# Mutating a nanobody against a Spo0A C-terminal domain protein

The target is the sporulation initiation factor Spo0A C-terminal domain-containing protein from unclassified Oscillospiraceae.

Target sequence: MTEKELLKKLGIWPNLSGYQYLLKGFELIRENSDYLQCVTKRLYPDIGKAYKARWPSVERAIRTCVISCWERGNRDFLNEMAGYPLRERPTVSEFFSIAWVYLCREEQKERNRKTGNSKDG

Starting nanobody, numbered sequentially along the chain: QLQLVESGGGLVQAGGSLRLSCTASGFAMGMGWFRQGPGKEREFVASISAFGGSTYYADSVKGRFTISRDNAKNTLYLQMNSLKSEDTAVYYCAAGTRNRPDPRGGFNPWGKGTRVTVSS

A model of the two together, with the target as the first chain:
């Protein structure tokens, strides 16, 4: 599952400015997962550099996406990603954490399926 | 509901070491360890953020205990070194309601605990 497919399934659409920030955020985390340890001091500013936006505006735009997902999108899928029903809407930092762990596990499952059942033919 | 299962408790001599584990049924954001000694109130031991960027320790365990986690296995650890008799307690794993594992923050749910006994 790609980052775009994940956002689509969550009901987060490209018309939101936070959509592009989320994709850039996942790109940066994929390059260096240490971004998840300090999102305000590193992740948000570096996303902002890519889009000539200030980091508080980046955080707010992404928060709007998370609110949209929680209130109007696919909360059931977000709960599936976490592995249990979330008791309240996650923060932007928490959302990145949940989503990144899920993407990594889905990629490992796909790698294991191909390795375990690999047949050229 | 997120489920938490502790393991690794047992009997150990003073000065010894134990490593506790807590397996979660899903991804928990902040996580922590608490303990309750005989006849005492439950007390905070240590906590850790989702990716380890922030850790907190009670003063009584600083320098002796180390909290860590492995998110691929949904597992939280507590490495306990230089154990003392006052460390004897039931140790509980808990999930924070937020990614900020401040000791004053809410923790729910809780595991059923694992018993640690430190003998002299």
């Amino acid at each position: 599952m790609t980052e775009k497919e994940l956002l689509k399934k969550l009901g987060i659409w490209p018309n939101l400015s936070g959509y592009q920030y989320l994709l850039k955020g996942f790109e940066l985390i994929r390059e260096n997962s240490d971004y998840l340890q300090c999102v305000t001091k590193r992740l948000y500013p570096d996303i902002g550099k890519a889009y000539k936006a200030r980091w508080p505006s980046v955080e707010r735009a992404i928060r709007t996406c998370v609110i949209s997902c929680w209130e109007r999108g696919n909360r059931d899928f977000l709960n599936e990603m976490a592995g249990y029903p979330l008791r309240e809407r996650p923060t932007v930092s928490e959302f990145f954490s949940i989503a990144w762990v899920y993407l990594c596990r889905e990629e490992q499952k796909e790698r294991n399926r191909k390795t375990g059942n690999s047949k050229d033919g | 509901q997120l489920q938490l299962v502790e393991s690794g408790g047992g009997l150990v001599q003073a000065g010894g070491s134990l490593r506790l584990s807590c397996t979660a049924s899903g991804f928990a954001m902040g996580m922590g360890w608490f303990r309750q000694g005989p006849g005492k109130e439950r007390e905070f031991v240590a906590s850790i953020s989702a990716f380890g960027g922030s850790t907190y320790y009670a003063d009584s365990v600083k320098g002796r205990f180390t909290i860590s986690r492995d998110n691929a296995k949904n597992t939280l650890y507590l490495q306990m070194n230089s154990l003392k008799s006052e460390d004897t307690a039931v140790y509980y794993c808990a999930a924070g309601t937020r990614n900020r594992p401040d000791p004053r923050g809410g923790f729910n749910p809780w595991g059923k605990g694992t018993r640690v006994t430190v003998s002299s």

All structures and binding outcomes here are computed predictions, not measurements.

## Step 1: M29F and F51I

This variant is predicted to perform better than the start and becomes the current lead. Binder Phe29 keeps methionine's packing against target Glu94 and Ile98 and adds Leu86. Binder Ile51 still meets target Leu36 and Ser97 but gives up Val101, while binder Phe27 gains packing against target Ala82. A rigid ring at 29 may fill its partly hydrophobic site better, though neither mutation can be credited alone.

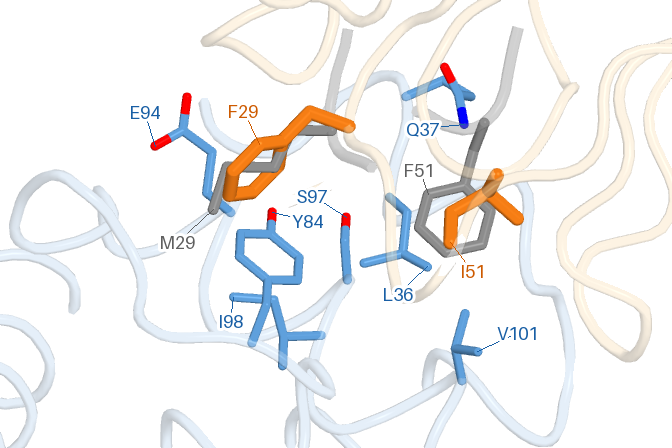
M29F and F51I, with old side chains gray, new ones orange and target residues blue, including Leu36, Glu94, Ser97 and Ile98. The close-ups each come from a single predicted structure, whose polar contacts are dashed; a bond that most other predictions lack is treated as absent in the text.

## Step 2: N99F and N108D

Predicted engagement fades sharply, so the lead stays. Binder Asn99 had hydrogen-bonded to target Ser97 and made a backbone hydrogen bond with Glu94, while binder Asn108 only grazed target Arg87. The variant cannot be placed reliably, and this pair alone does not show which mutation is responsible.

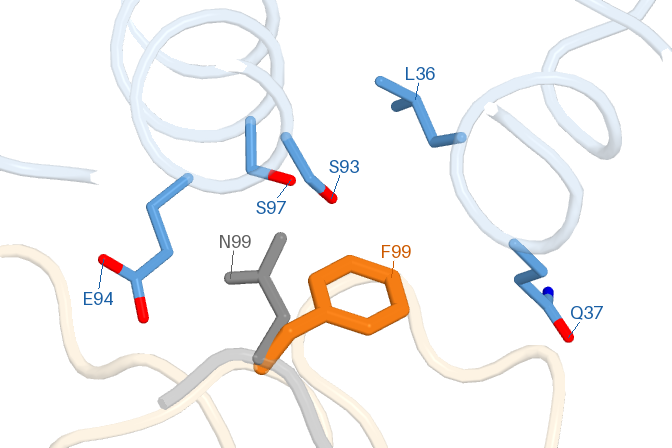
N99F beside target Ser93, Glu94 and Ser97.

## Step 3: F27W and S54Y

The computed verdict is detrimental, and both mutations are dropped. Binder Phe27 had nestled among target Ala82, Ser97, Ile98 and Val101, whereas binder Ser54 hardly reached target Gln37. Tryptophan may be too large for the Phe27 site, but with two changes and no dependable structure, that is a guess.

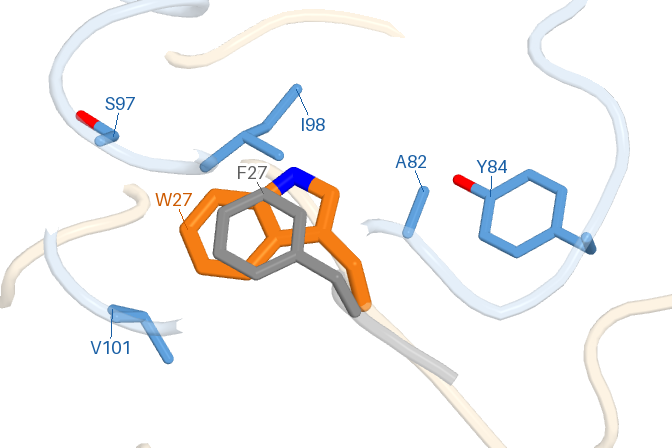
F27W among target Ala82, Tyr84, Ser97, Ile98 and Val101.

## Step 4: N99I and R100G

This binder is predicted to fall far short of the current lead. Its placement is uncertain, but isoleucine lacks the polar side chain that binder Asn99 offered near target Glu94 and Ser97. Binder Arg100 only brushed target Gln37, although glycine there could also loosen the loop.

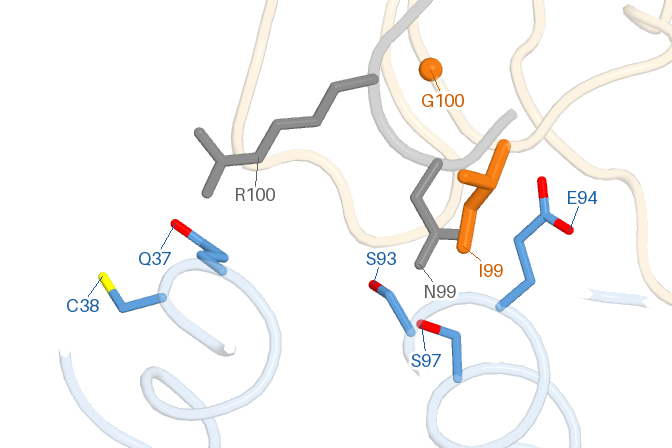
N99I and R100G near target Gln37, Ser93, Glu94 and Ser97.

## Step 5: N108D

On its own, N108D is predicted to perform better than the current lead and is kept. Where asparagine barely reached target Arg87, aspartate packs against it and forms a salt bridge and a backbone hydrogen bond. Pairing opposite charges plausibly explains the gain. This also points to N99F as the likely problem in step 2.

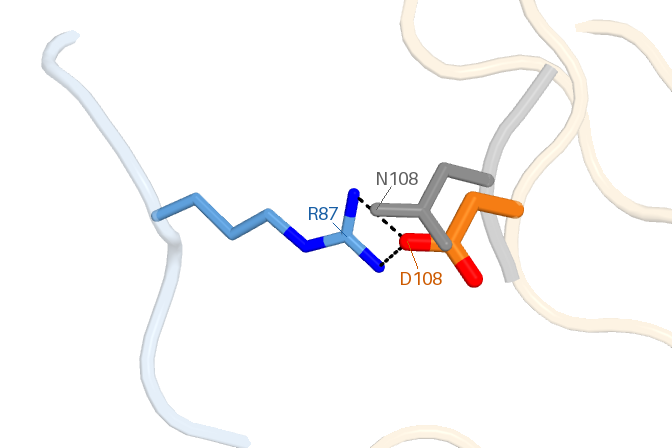
N108D beside target Arg87.

## Step 6: G96N

Modelled engagement intensifies greatly, and G96N joins the lead. Neither residue at binder position 96 makes a steady target contact. Binder Asn99 even loses its hydrogen bond to target Ser97, and binder Asp108 its salt bridge to target Arg87. The contacts don't explain the gain; replacing a flexible glycine may steady the loop.

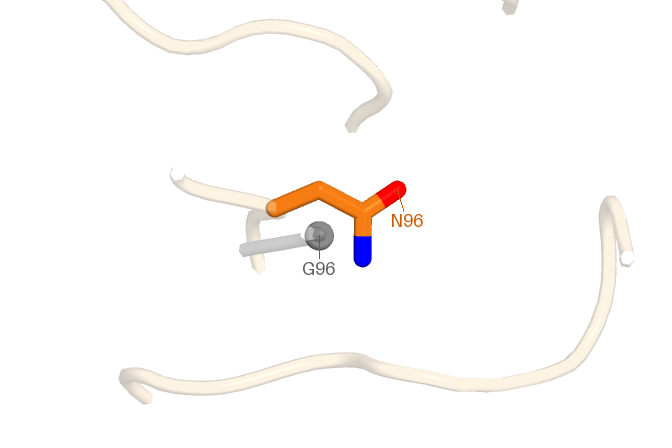
G96N, with no target residue close enough to draw.

## Step 7: T97W

The mutation is computed to be inconsequential, so the lead keeps Thr97. Tryptophan trades packing against target Tyr84 for Arg87 and Glu88. Binder Asp108 regains its salt bridge, but binder Asn99 loses the hydrogen bond it makes to target Ser93 in the lead. These changes may simply cancel.

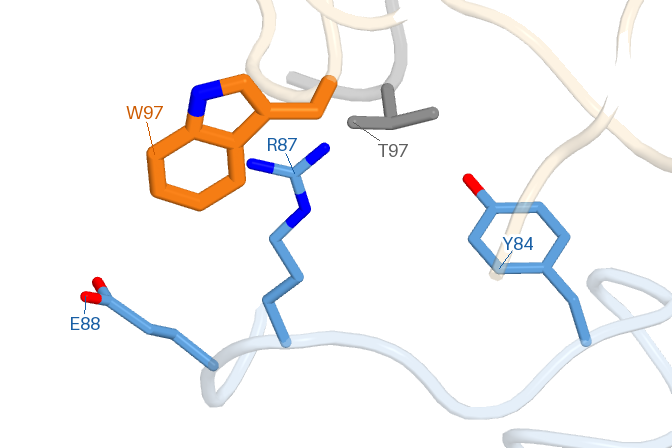
T97W with target Tyr84, Arg87 and Glu88.

## Step 8: I51Y and N99D

The pair is predicted to underperform the current lead by a wide margin. Binder Tyr51 retains packing against target Leu36 and Ser97, adding Val101 and a hydrogen bond to Ser97. Binder Asp99 stays against target Glu94 but loses the bond to Ser93. Setting a negative charge beside that glutamate may outweigh tyrosine's extra contacts, though the two effects aren't separated.

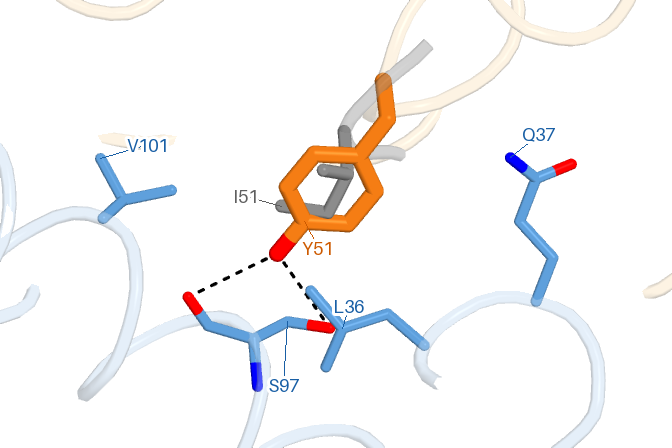
I51Y near target Leu36, Gln37, Ser97 and Val101.

## Step 9: G26N

Against the target, G26N is expected to perform far worse than the current lead. Binder Gly26 only skims target Ala82, Gly83 and Tyr84, and the variant has no trustworthy pose. Glycine may allow a backbone shape or close approach that seats neighbouring binder Phe27.

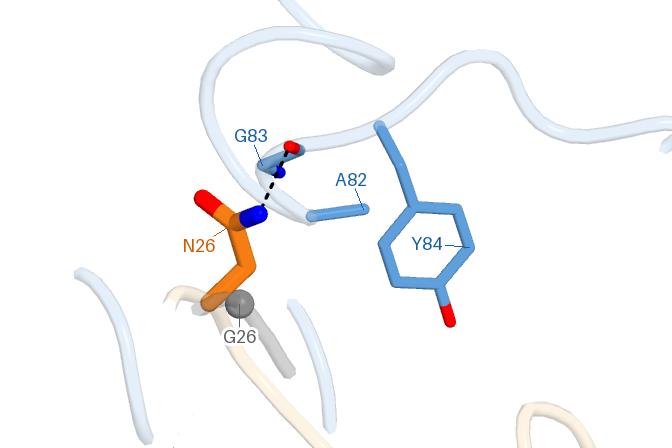
G26N beside target Ala82, Gly83 and Tyr84.

## Step 10: G52N

Predicted engagement drops steeply relative to the lead. Both glycine and asparagine at binder position 52 make only glancing contact with target Gln37, so the contacts offer no explanation. This loop may need glycine's backbone freedom.

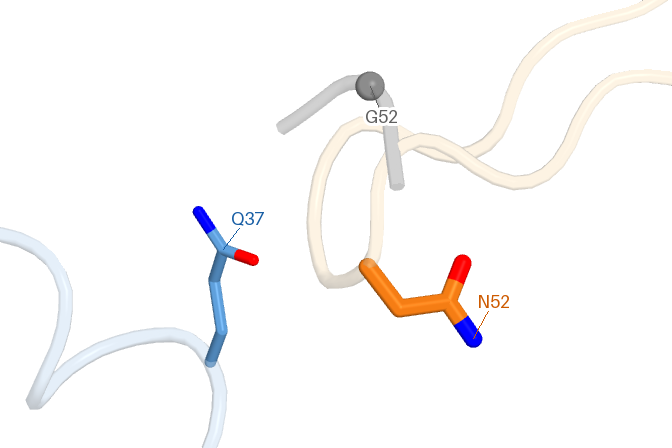
G52N near target Gln37, with the old binder laid onto the new pose.

## Step 11: N99L

The computed verdict is strongly detrimental. Leucine preserves binder Asn99's packing and backbone hydrogen bond with target Glu94 but loses the bond to Ser93. Together with the phenylalanine, isoleucine and aspartate variants, this single mutation suggests that the site prefers a neutral side chain able to hydrogen-bond.

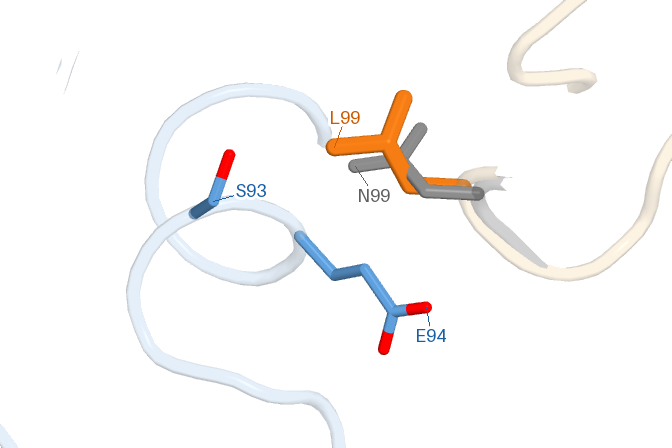
N99L beside target Ser93 and Glu94.

## Step 12: F27S

This binder is predicted to trail far behind the current lead. Binder Phe27 had combined backbone hydrogen bonds to target Ala82 and Tyr84 with packing against Ala82, Ser97, Ile98 and Val101. No reliable pose emerges, but small, polar serine presumably cannot fill that largely hydrophobic site.

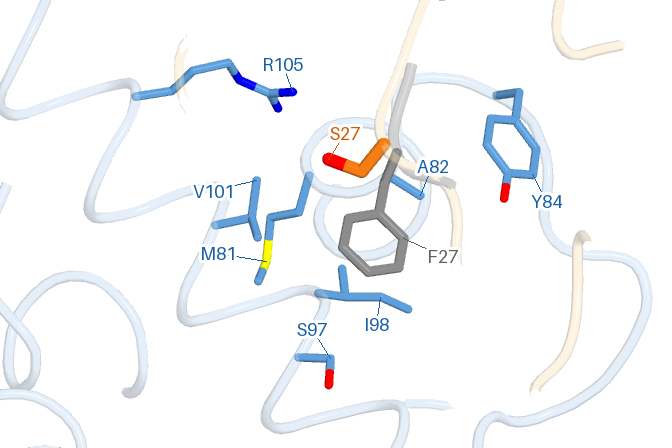
F27S laid onto the earlier design's pose, among target Ala82, Tyr84, Ile98 and Val101.

## Step 13: A50Y

A50Y is predicted to perform worse than the current lead. Binder Ala50 scarcely met target Gln37, whereas tyrosine packs against target Ser97 and Val101, and binder Ile51 picks up target Gln37. However, binder Asn99 loses its bond to target Ser93, so the added bulk may disturb a more valuable interaction.

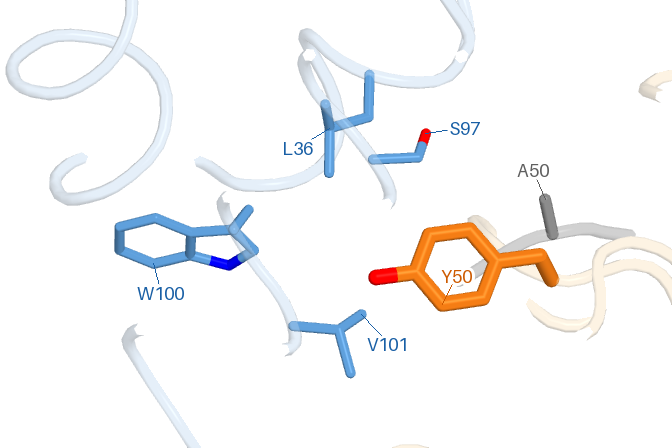
A50Y with target Leu36, Ser97, Trp100 and Val101.

## Step 14: F27M and F29N

Modelled engagement falls far below the lead's, and the variant cannot be positioned with confidence. Both binder rings had rested against target Ile98, with Phe29 also covering target Glu94. Flexible methionine and polar asparagine probably replace that packing poorly, but their shares of the loss are unknown.

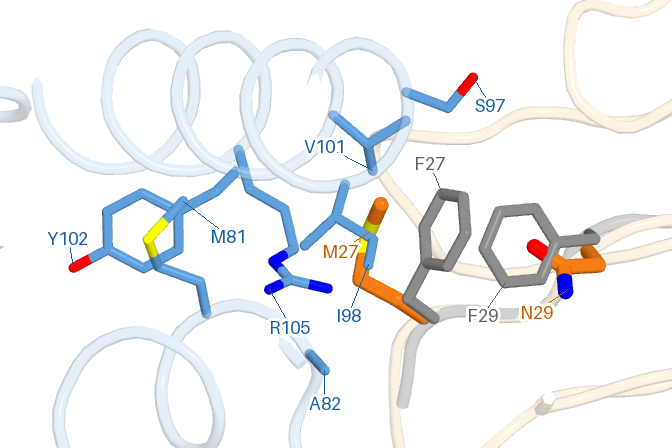
F27M and F29N laid onto the earlier design's pose, near target Ala82, Ser97, Ile98 and Val101.

## Step 15: R98H

The prediction finds R98H detrimental, leaving the lead unchanged. Binder Arg98 had formed salt bridges with target Glu88 and Glu94 and a hydrogen bond to the backbone of target Arg89. Histidine hydrogen-bonds to both glutamates but loses the salt bridges and the backbone bond. Being shorter and mostly neutral, it likely suits this acidic patch less well.

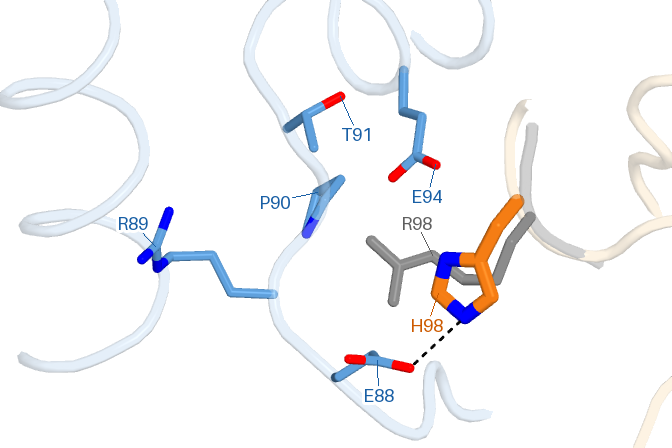
R98H beside target Glu88, Arg89 and Glu94.

## Step 16: F27T

The binder is predicted to underperform the current lead severely. Binder Thr27 keeps the backbone bonds to target Ala82 and Tyr84 and adds a hydrogen bond to Arg105, but no longer packs against Ser97 or Ile98. Although binder Phe29 picks up target Ser97, the new contacts apparently cannot make up for the missing ring.

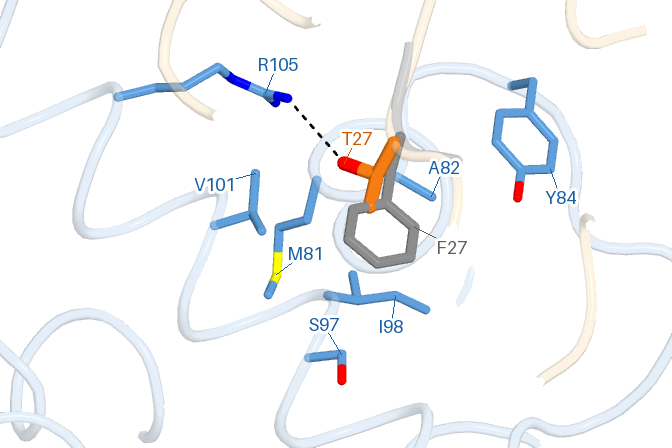
F27T among target Ala82, Tyr84, Ile98, Val101 and Arg105.

## What this target wants from a binder

The best design is the step 6 variant, carrying M29F, F51I, G96N and N108D. It is predicted to bind far better than the start, with a confidently modelled interface.

Final sequence: QLQLVESGGGLVQAGGSLRLSCTASGFAFGMGWFRQGPGKEREFVASISAIGGSTYYADSVKGRFTISRDNAKNTLYLQMNSLKSEDTAVYYCAANTRNRPDPRGGFDPWGKGTRVTVSS

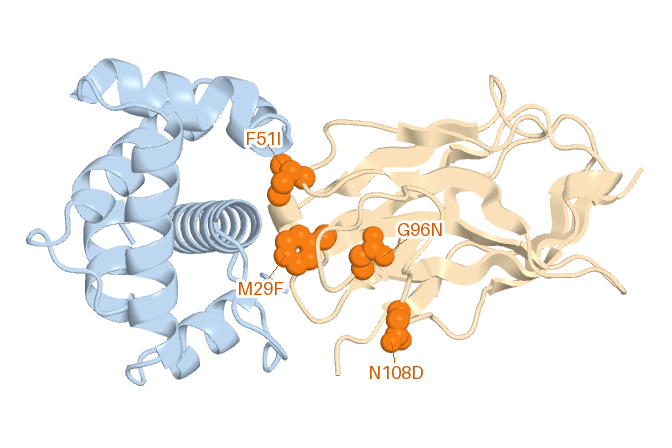
The whole final complex, with the target pale blue, the binder pale orange and side chains that differ from the start as orange spheres.

The predictions favor phenylalanine at binder position 27, filling the site formed by target Ala82, Ser97, Ile98 and Val101. Binder Phe29 and Ile51 extend the packing toward target Glu94 and Leu36, though their benefit is seen only as a pair.

On the polar side, they favor a long, positive Arg98 on the binder to bridge target Glu88 and Glu94, and a neutral Asn99 to hydrogen-bond with target Ser93. Binder Asn96 helps greatly without a steady contact, and Asp108 helps when introduced, although its salt bridge does not persist.

The predictions argue against shrinking binder position 27, making 99 hydrophobic or acidic, swapping Arg98 for histidine, putting tyrosine at 50, or replacing Gly26 or Gly52 with asparagine.